Researcher: The target is the DUF5776 domain-containing protein from Levilactobacillus brevis.

Target sequence: MSLTSSSQTFSTSSSTTKATTQKTNEQNVKQQLIKSLTKLGSVSFDTQSKTYTLTVTNQSLKKTIAALNQDPSQAKAAKWPKFTNNFAKTSQSLKQALGRGYTFVIRVGHQSPVLVYKDGFVTKNKFES

Starting minibinder: EEEEEAIEEAEEELDKIEKLMKSFAKSGGGNENFFILIKYFLTILSKYIDYFLKYIYRYFIKKR

The two are predicted to dock like this:
């Protein structure tokens, strides 16, 4: 049905395009996060709180987090600081692509988050001061 | 040991991309360019994740 040339009748400027574009960008970012983080877990996005959440399902990472809950001094051996820093960079990239105000959360199941980021900065790190 | 080298290499690339995004923001680049850069960043992040998961399995979990 692309045989009709009706596009000429709809050359409108849209003052609502910014809001629609931002919503599209949020969904694009969500899909990219789902794809890139699929080996760690599932990604959800809450439009009201502007929060992307990685819910960890990977068994090795879940076991590592459980071990750190028991003995946080093992964080360096698990490369937890490197993991934390790379996701701070992820939060920074969200800020650059979407603007300020977006939160990125990492949690296991329905437990309290182990990591929270906003605007490129870690705001909670359960296994590090 | 090969996982650790790959992790470091991926981290260097992530850092370069992050700096590029910051530089591009200061120069007033278009929105399409940021989405190209974030897509590239997340591709490298996925590579980092592969090596990180192999590392924790072999050197942290397997010992327990």
């Amino acid at each position: 049905m692309s045989l009709t040339s009706s596009s000429q009748t709809f050359s409108t400027s849209s003052s609502t395009t910014k809001a629609t574009t931002q919503k599209t960008n949020e969904q694009n970012v969500k899909q990219q996060l789902i794809k890139s983080l699929t080996k760690l877990g599932s990604v959800s996005f809450d439009t009201q709180s502007k929060t992307y959440t990685l819910t960890v399902t990977n068994q090795s990472l879940k076991k590592t987090i459980a071990a750190l809950n028991q003995d946080p001094s093992q964080a360096k051996a698990a490369k937890w600081p490197k993991f934390t820093n790379n996701f701070a960079k992820t939060s920074q990239s969200l800020k650059q692509a979407l603007g300020r105000g977006y939160t990125f959360v990492i949690r296991v199941g329905h437990q309290s988050p182990v990591l929270v980021y906003k605007d490129g900065f870690v705001t909670k790190n359960k296994f590090e001061s | 040991e090969e996982e650790e080298e790959a992790i470091e290499e991926a981290e260097e690339e992530l850092d370069k991309i992050e700096k590029l995004m910051k530089s591009f923001a200061k120069s007033g680049g278009g929105n399409e360019n940021f989405f190209i850069l974030i897509k590239y960043f997340l591709t490298i992040l996925s590579k980092y994740i592969d090596y990180f998961l192999k590392y924790i399995y072999r050197y942290f979990i397997k010992k327990r």

Modeller: All structures and binding effects discussed here are computed predictions, not experimental measurements.

Researcher: What happens with binder substitutions Tyr48 to Thr and Tyr55 to Glu?

Modeller: They are predicted to weaken binding greatly. Originally, Tyr48 hydrogen-bonds to the target's Phe83 backbone and rests against Asn86, while Tyr55 does likewise with Ala77 and Lys79. The mutant cannot be placed reliably, so its contacts are unknown.

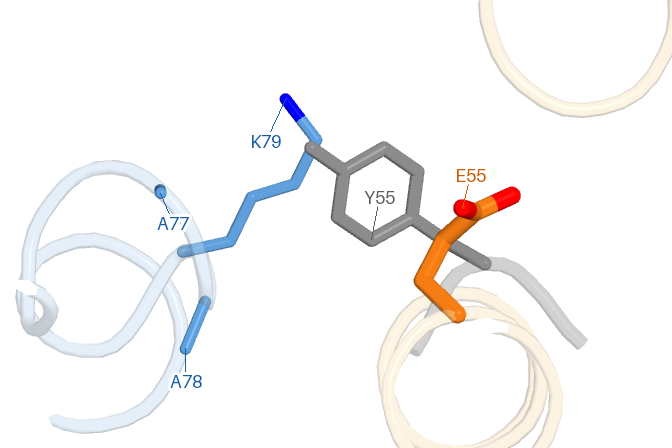
Tyr55 to Glu, overlaid on the starting pose, with the old side chain gray, the new orange, and target Ala77, Ala78 and Lys79 blue. Here and below, any dashes link polar atoms that lie close in one sampled model; the discussion ignores those that don't recur across predictions.

Researcher: And Asp15 to Asn with Phe41 to Ile?

Modeller: This pair is predicted to diminish binding. A hydrogen bond replaces Asp15's salt bridge to target Lys89. Phe41 lies against target Lys89 and Thr90, whereas the shorter isoleucine only grazes Ser93.

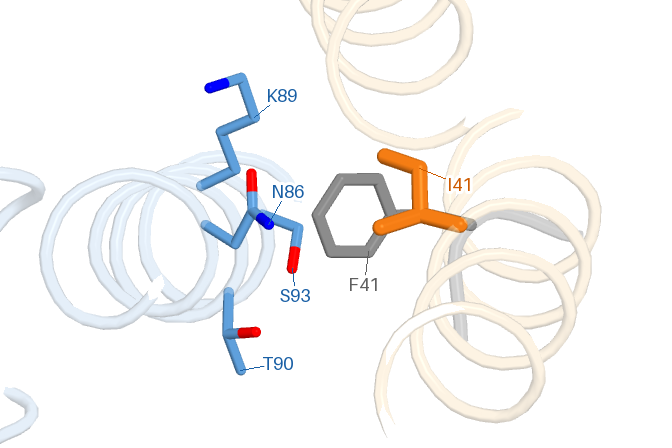
Phe41 to Ile, with target Lys89, Thr90 and Ser93.

Researcher: What about Glu11 to Gln and Leu14 to Tyr?

Modeller: Predicted binding weakens. Neutral Gln11 gives up the salt bridge to target Lys82. Position 14 leaves target Asn86 and hydrogen-bonds to the Lys89 backbone, perhaps because tyrosine fits poorly in leucine's space.

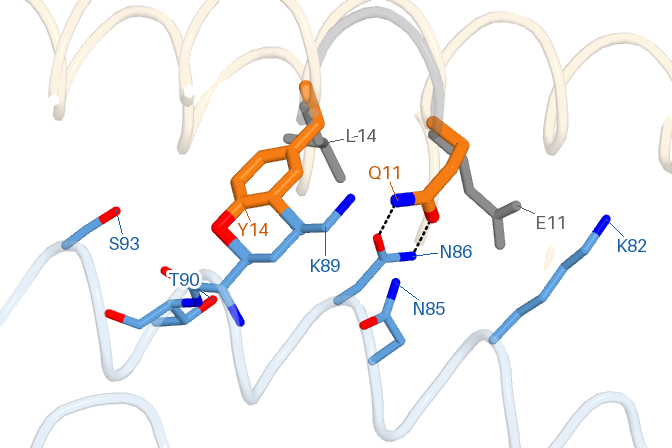
Glu11 to Gln and Leu14 to Tyr, with target Lys82, Asn86 and Lys89.

Researcher: Ser46 to Glu with Tyr48 to Met?

Modeller: Binding is predicted to diminish, although Glu46 adds a salt bridge to target Lys35. Met48 still touches target Asn86 but lacks the ring and the bond to Phe83, and binder Leu45 loses target Phe87.

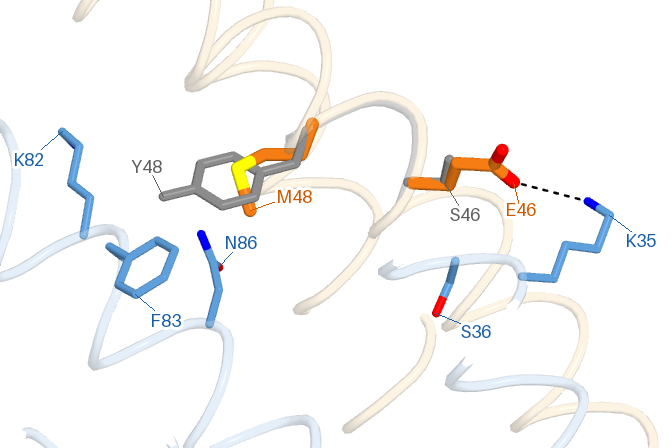
Ser46 to Glu and Tyr48 to Met, with target Lys35, Phe83 and Asn86.

Researcher: How do Asp15 to Gln and Phe41 to Asp fare?

Modeller: They are predicted to weaken binding sharply. Both positions lose target Lys89. Asp41 hydrogen-bonds to target Ser93, which may not repay the cost of putting a charge where a nonpolar ring sat.

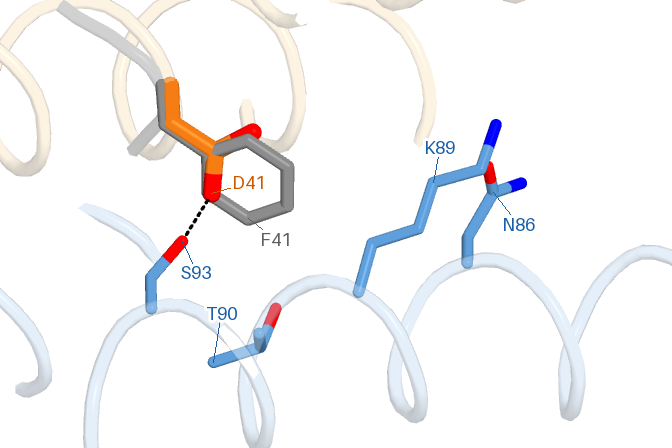
Phe41 to Asp, with target Lys89, Thr90 and Ser93.

Researcher: And Phe41 to Leu with Leu42 to Val?

Modeller: The prediction is weaker binding. Val42 keeps target Gln32 but trades Leu33 for Ser36. Leu41, like isoleucine, merely brushes target Ser93, suggesting that hydrophobicity without the ring's reach is insufficient.

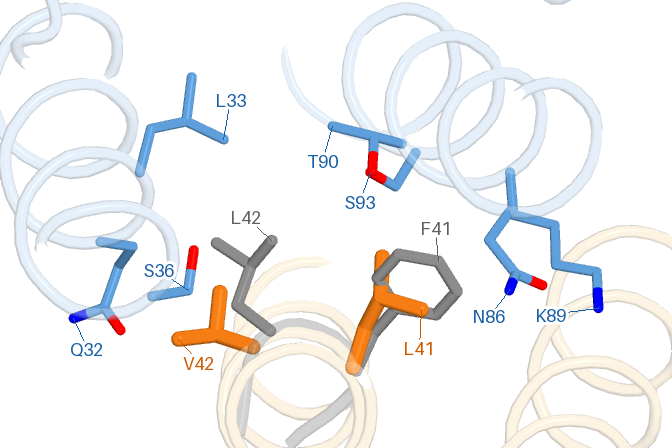
Phe41 to Leu and Leu42 to Val, with target Gln32, Leu33, Ser36 and Ser93.

Researcher: What about Met21 to Gln and Ile38 to Leu?

Modeller: These are predicted to strengthen binding, and the mutant replaces the starting design as the template. Gln21 stays against target Ser93 and adds a hydrogen bond through its amide. Leu38, branching farther from the backbone, keeps target Ser93, Leu94 and Ala97 and also reaches Val29. Either substitution could be responsible.

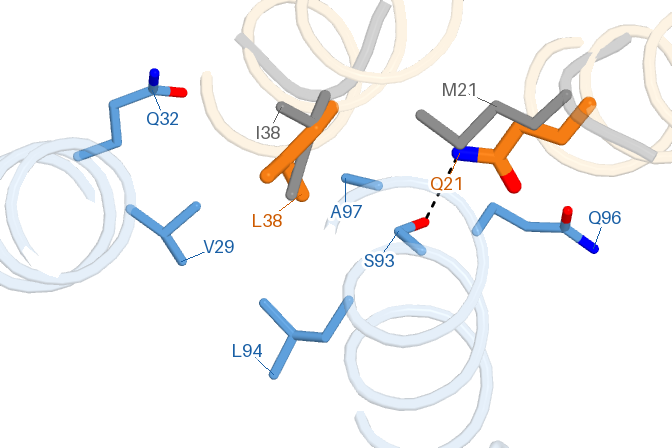
Met21 to Gln and Ile38 to Leu, with target Val29, Ser93, Leu94 and Ala97.

Researcher: Phe34 to Leu with Phe35 to Leu?

Modeller: Predicted binding is about the same, so the template stays. Leu34 retains only target Gln96, and Leu35 only Ala97. The rings' wider contacts, including Phe35's with target Asn25, Val29 and Leu98, appear dispensable.

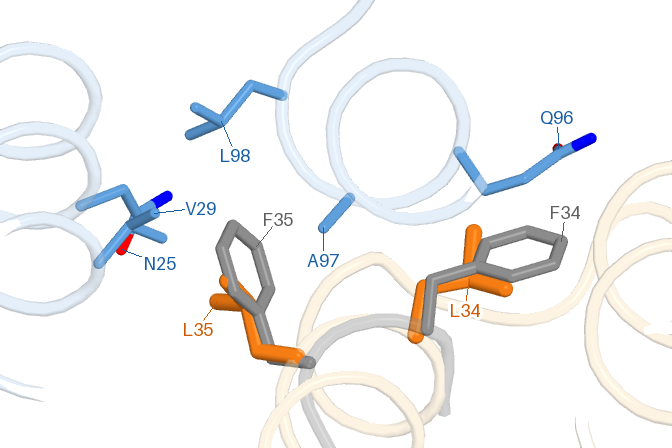
Phe34 to Leu and Phe35 to Leu, with target Val29, Gln96 and Ala97.

Researcher: What do Leu42 to Tyr and Tyr55 to Leu do?

Modeller: They are predicted to diminish binding greatly. Tyr42 adds contacts with target Ser36 and Thr90, though its bulk may crowd the interface. Leu55 keeps target Lys79 but loses Ala78 and has no hydroxyl for the Ala77 backbone.

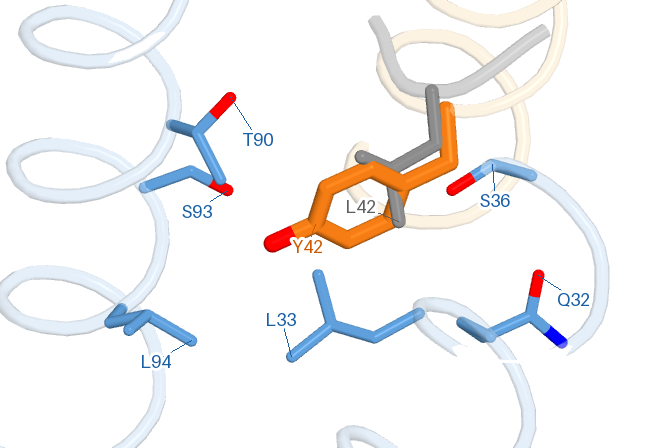
Leu42 to Tyr, with target Gln32, Leu33, Ser36 and Thr90.

Researcher: And Glu11 to Thr with Gly30 to Ser?

Modeller: This pair is predicted to boost binding and joins the template. Thr11 drops the salt bridge to target Lys82 but keeps a hydrogen bond to Asn86, while binder Ile7 gains contact with Lys82. Loop position 30 makes no lasting target contact before or after, so the contacts leave the gain largely unexplained.

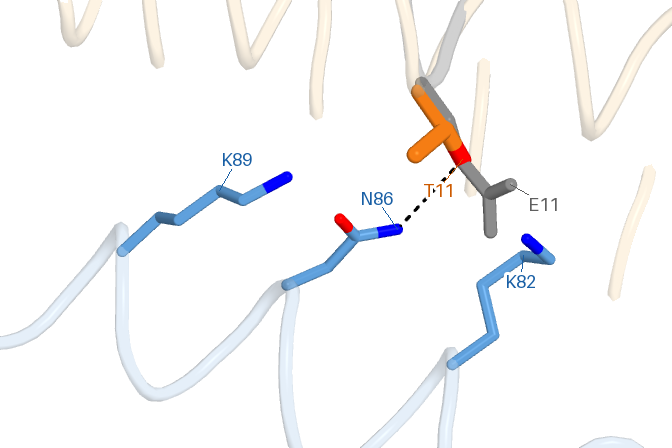
Glu11 to Thr, with target Lys82, Asn86 and Lys89.

Researcher: Tyr48 to Gln with Leu53 to Val?

Modeller: Binding is predicted to weaken substantially. Gln48 hydrogen-bonds to target Asn86 but loses Phe83. The shorter Val53 keeps target Asn58 while losing Lys39 and Leu40. Both give up hydrophobic packing, a plausible cause.

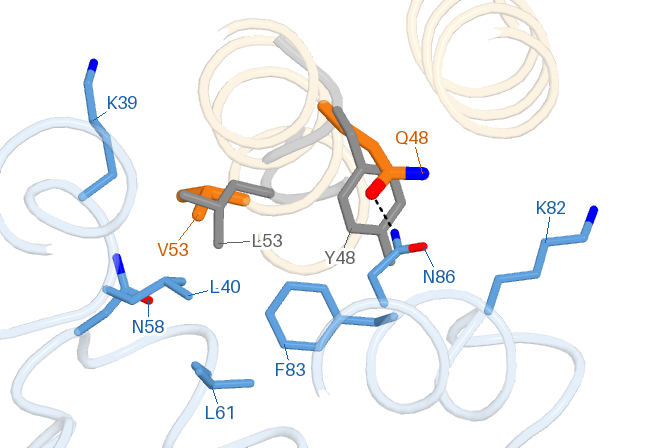
Tyr48 to Gln and Leu53 to Val, with target Leu40, Asn58, Phe83 and Asn86.

Researcher: What if Tyr48 to Gln comes with Ile49 to Tyr?

Modeller: That is predicted to diminish binding steeply. Tyr49 keeps target Leu37 and Leu40, adds Phe83 and Phe87, and takes over Tyr48's backbone hydrogen bond. Yet binder Thr11 and Leu14 lose target Asn86, so the added bulk may disturb the fit elsewhere.

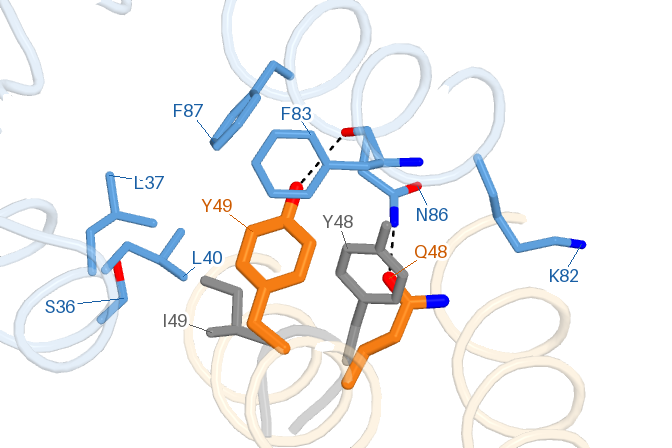
Tyr48 to Gln and Ile49 to Tyr, with target Leu37, Leu40, Phe83 and Phe87.

Researcher: How about Glu8 to Asp and Glu18 to Leu?

Modeller: Predicted binding hardly moves, and neither is kept. Asp8 preserves the charge and the salt bridge to target Lys82. Leu18 extends its contacts from target Lys89 to Gln92 and Ser93 without evident net benefit.

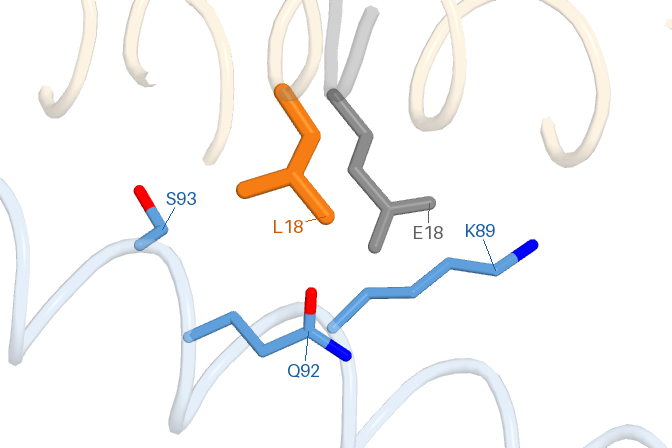
Glu18 to Leu, with target Lys89, Gln92 and Ser93.

Researcher: Leu14 to Asp with Leu53 to Val?

Modeller: Together they are predicted to weaken binding severely. No trustworthy pose emerges, so the cause is uncertain. Placing a charge where Leu14 meets target Asn86, or shortening the side chain against target Leu40, could spoil the packing.

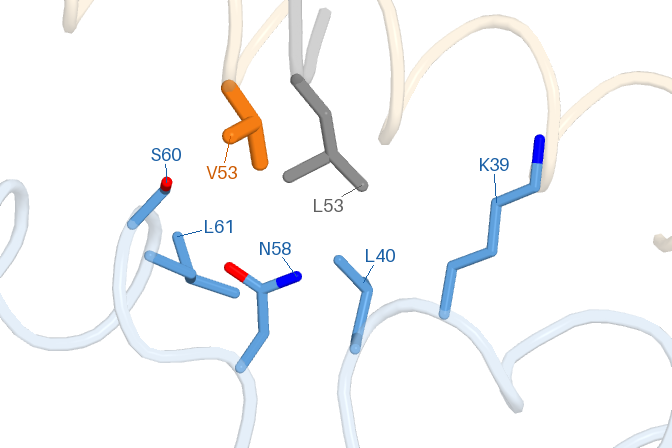
Leu53 to Val, with target Lys39, Leu40 and Asn58.

Researcher: And Glu18 to Ile with Tyr48 to Phe?

Modeller: Binding is predicted to strengthen, making this mutant the template. Ile18 lies against target Gln92 as well as Lys89. Phe48 loses the backbone hydrogen bond but keeps target Phe83 and Asn86 and adds Lys82. The ring therefore seems to matter more than the hydroxyl, though neither substitution can take sole credit.

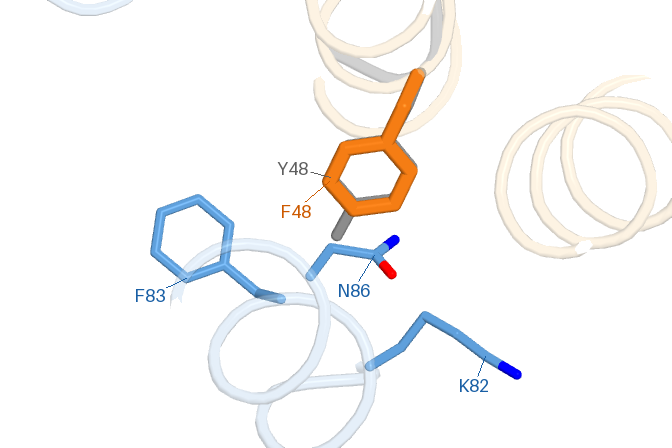
Tyr48 to Phe, with target Lys82, Phe83 and Asn86.

Researcher: What about Glu9 to Lys and Phe35 to Leu?

Modeller: Predicted binding is essentially unchanged, and the template stands. Position 9 has no stable target contact with either charge. Leu35 only skims target Asn25, Val29 and Ala97, again suggesting that this ring contributes little.

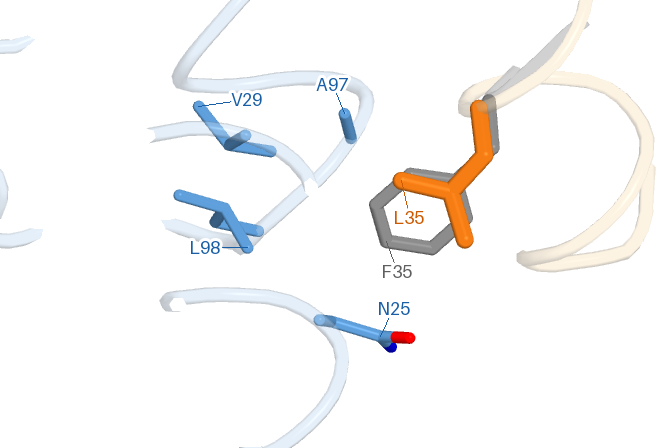
Phe35 to Leu, with target Asn25, Val29, Ala97 and Leu98.

Researcher: Phe35 to Leu with Ile49 to Asp?

Modeller: These are predicted to diminish binding greatly. Leu35 again makes only glancing contact but is tolerated in other mutants, which points to Asp49. Isoleucine sits against target Leu37 and Leu40; aspartate puts a charge against Leu40 and Phe87, where shedding water is probably costly.

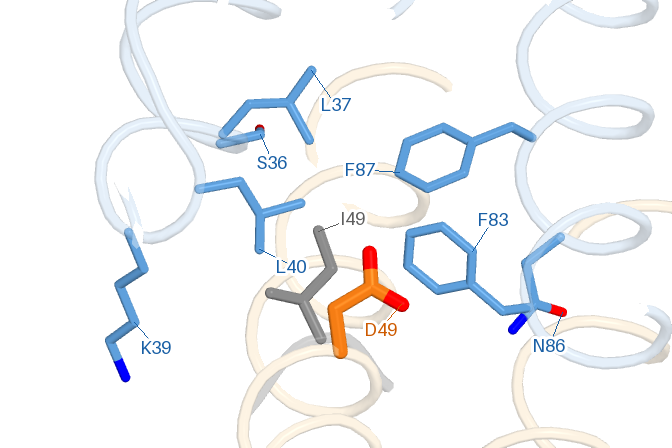
Ile49 to Asp, with target Leu37, Leu40 and Phe87.

Researcher: And Ile49 to Asp with Tyr55 to Phe?

Modeller: Predicted binding weakens drastically, with no dependable pose to inspect. Asp49 presumably suits target Leu37 and Leu40 poorly. Phe55 lacks the hydroxyl that bonds to target Ala77, but its own effect cannot be separated.

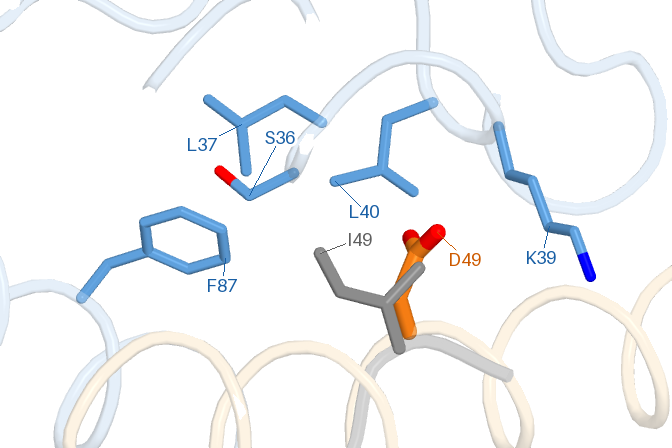
Ile49 to Asp, overlaid on the template's pose, with target Leu37, Leu40 and Phe87.

Researcher: Which design is best overall?

Modeller: The one combining Glu11 to Thr, Glu18 to Ile, Met21 to Gln, Gly30 to Ser, Ile38 to Leu and Tyr48 to Phe. Together they are predicted to boost binding greatly over the start.

Final sequence: EEEEEAIEEATEELDKIIKLQKSFAKSGGSNENFFILLKYFLTILSKFIDYFLKYIYRYFIKKR

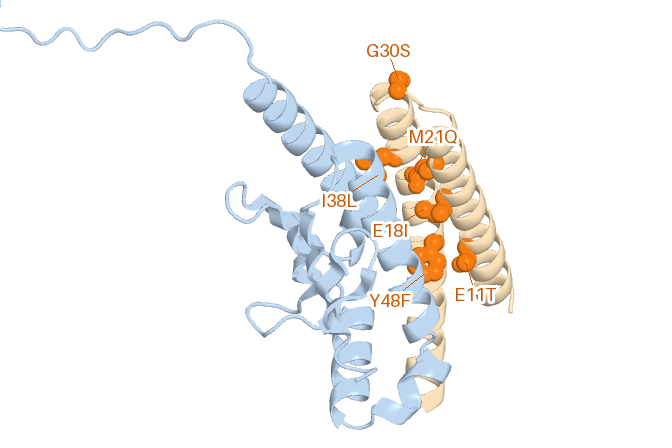
The final complex, with the target pale blue, the binder pale orange and substituted side chains as orange spheres.

Researcher: What does this target want from a binder?

Modeller: The predictions favor a hydrophobic face on the binder's second helix. That means aromatic rings at 41, against target Lys89 and Thr90, and at 48, against target Phe83 and Asn86. Aliphatic Leu38, Leu42, Ile49 and Leu53 cover the target's leucines, while Tyr55 bonds to its Ala77 backbone.

On the first helix, they favor nonpolar Leu14 and Ile18, with Thr11 and Gln21 hydrogen-bonding to target Asn86 and Ser93. Acidic residues at 8 and 15 pair with target Lys82 and Lys89. Binder positions 9, 34 and 35 appear tolerant.

They disfavor aspartate at 14, 41 or 49, losing the rings at 41, 48 or 55, tyrosine at 14, 42 or 49, and valine at 53. Because the substitutions come in pairs, each single-position preference remains an inference.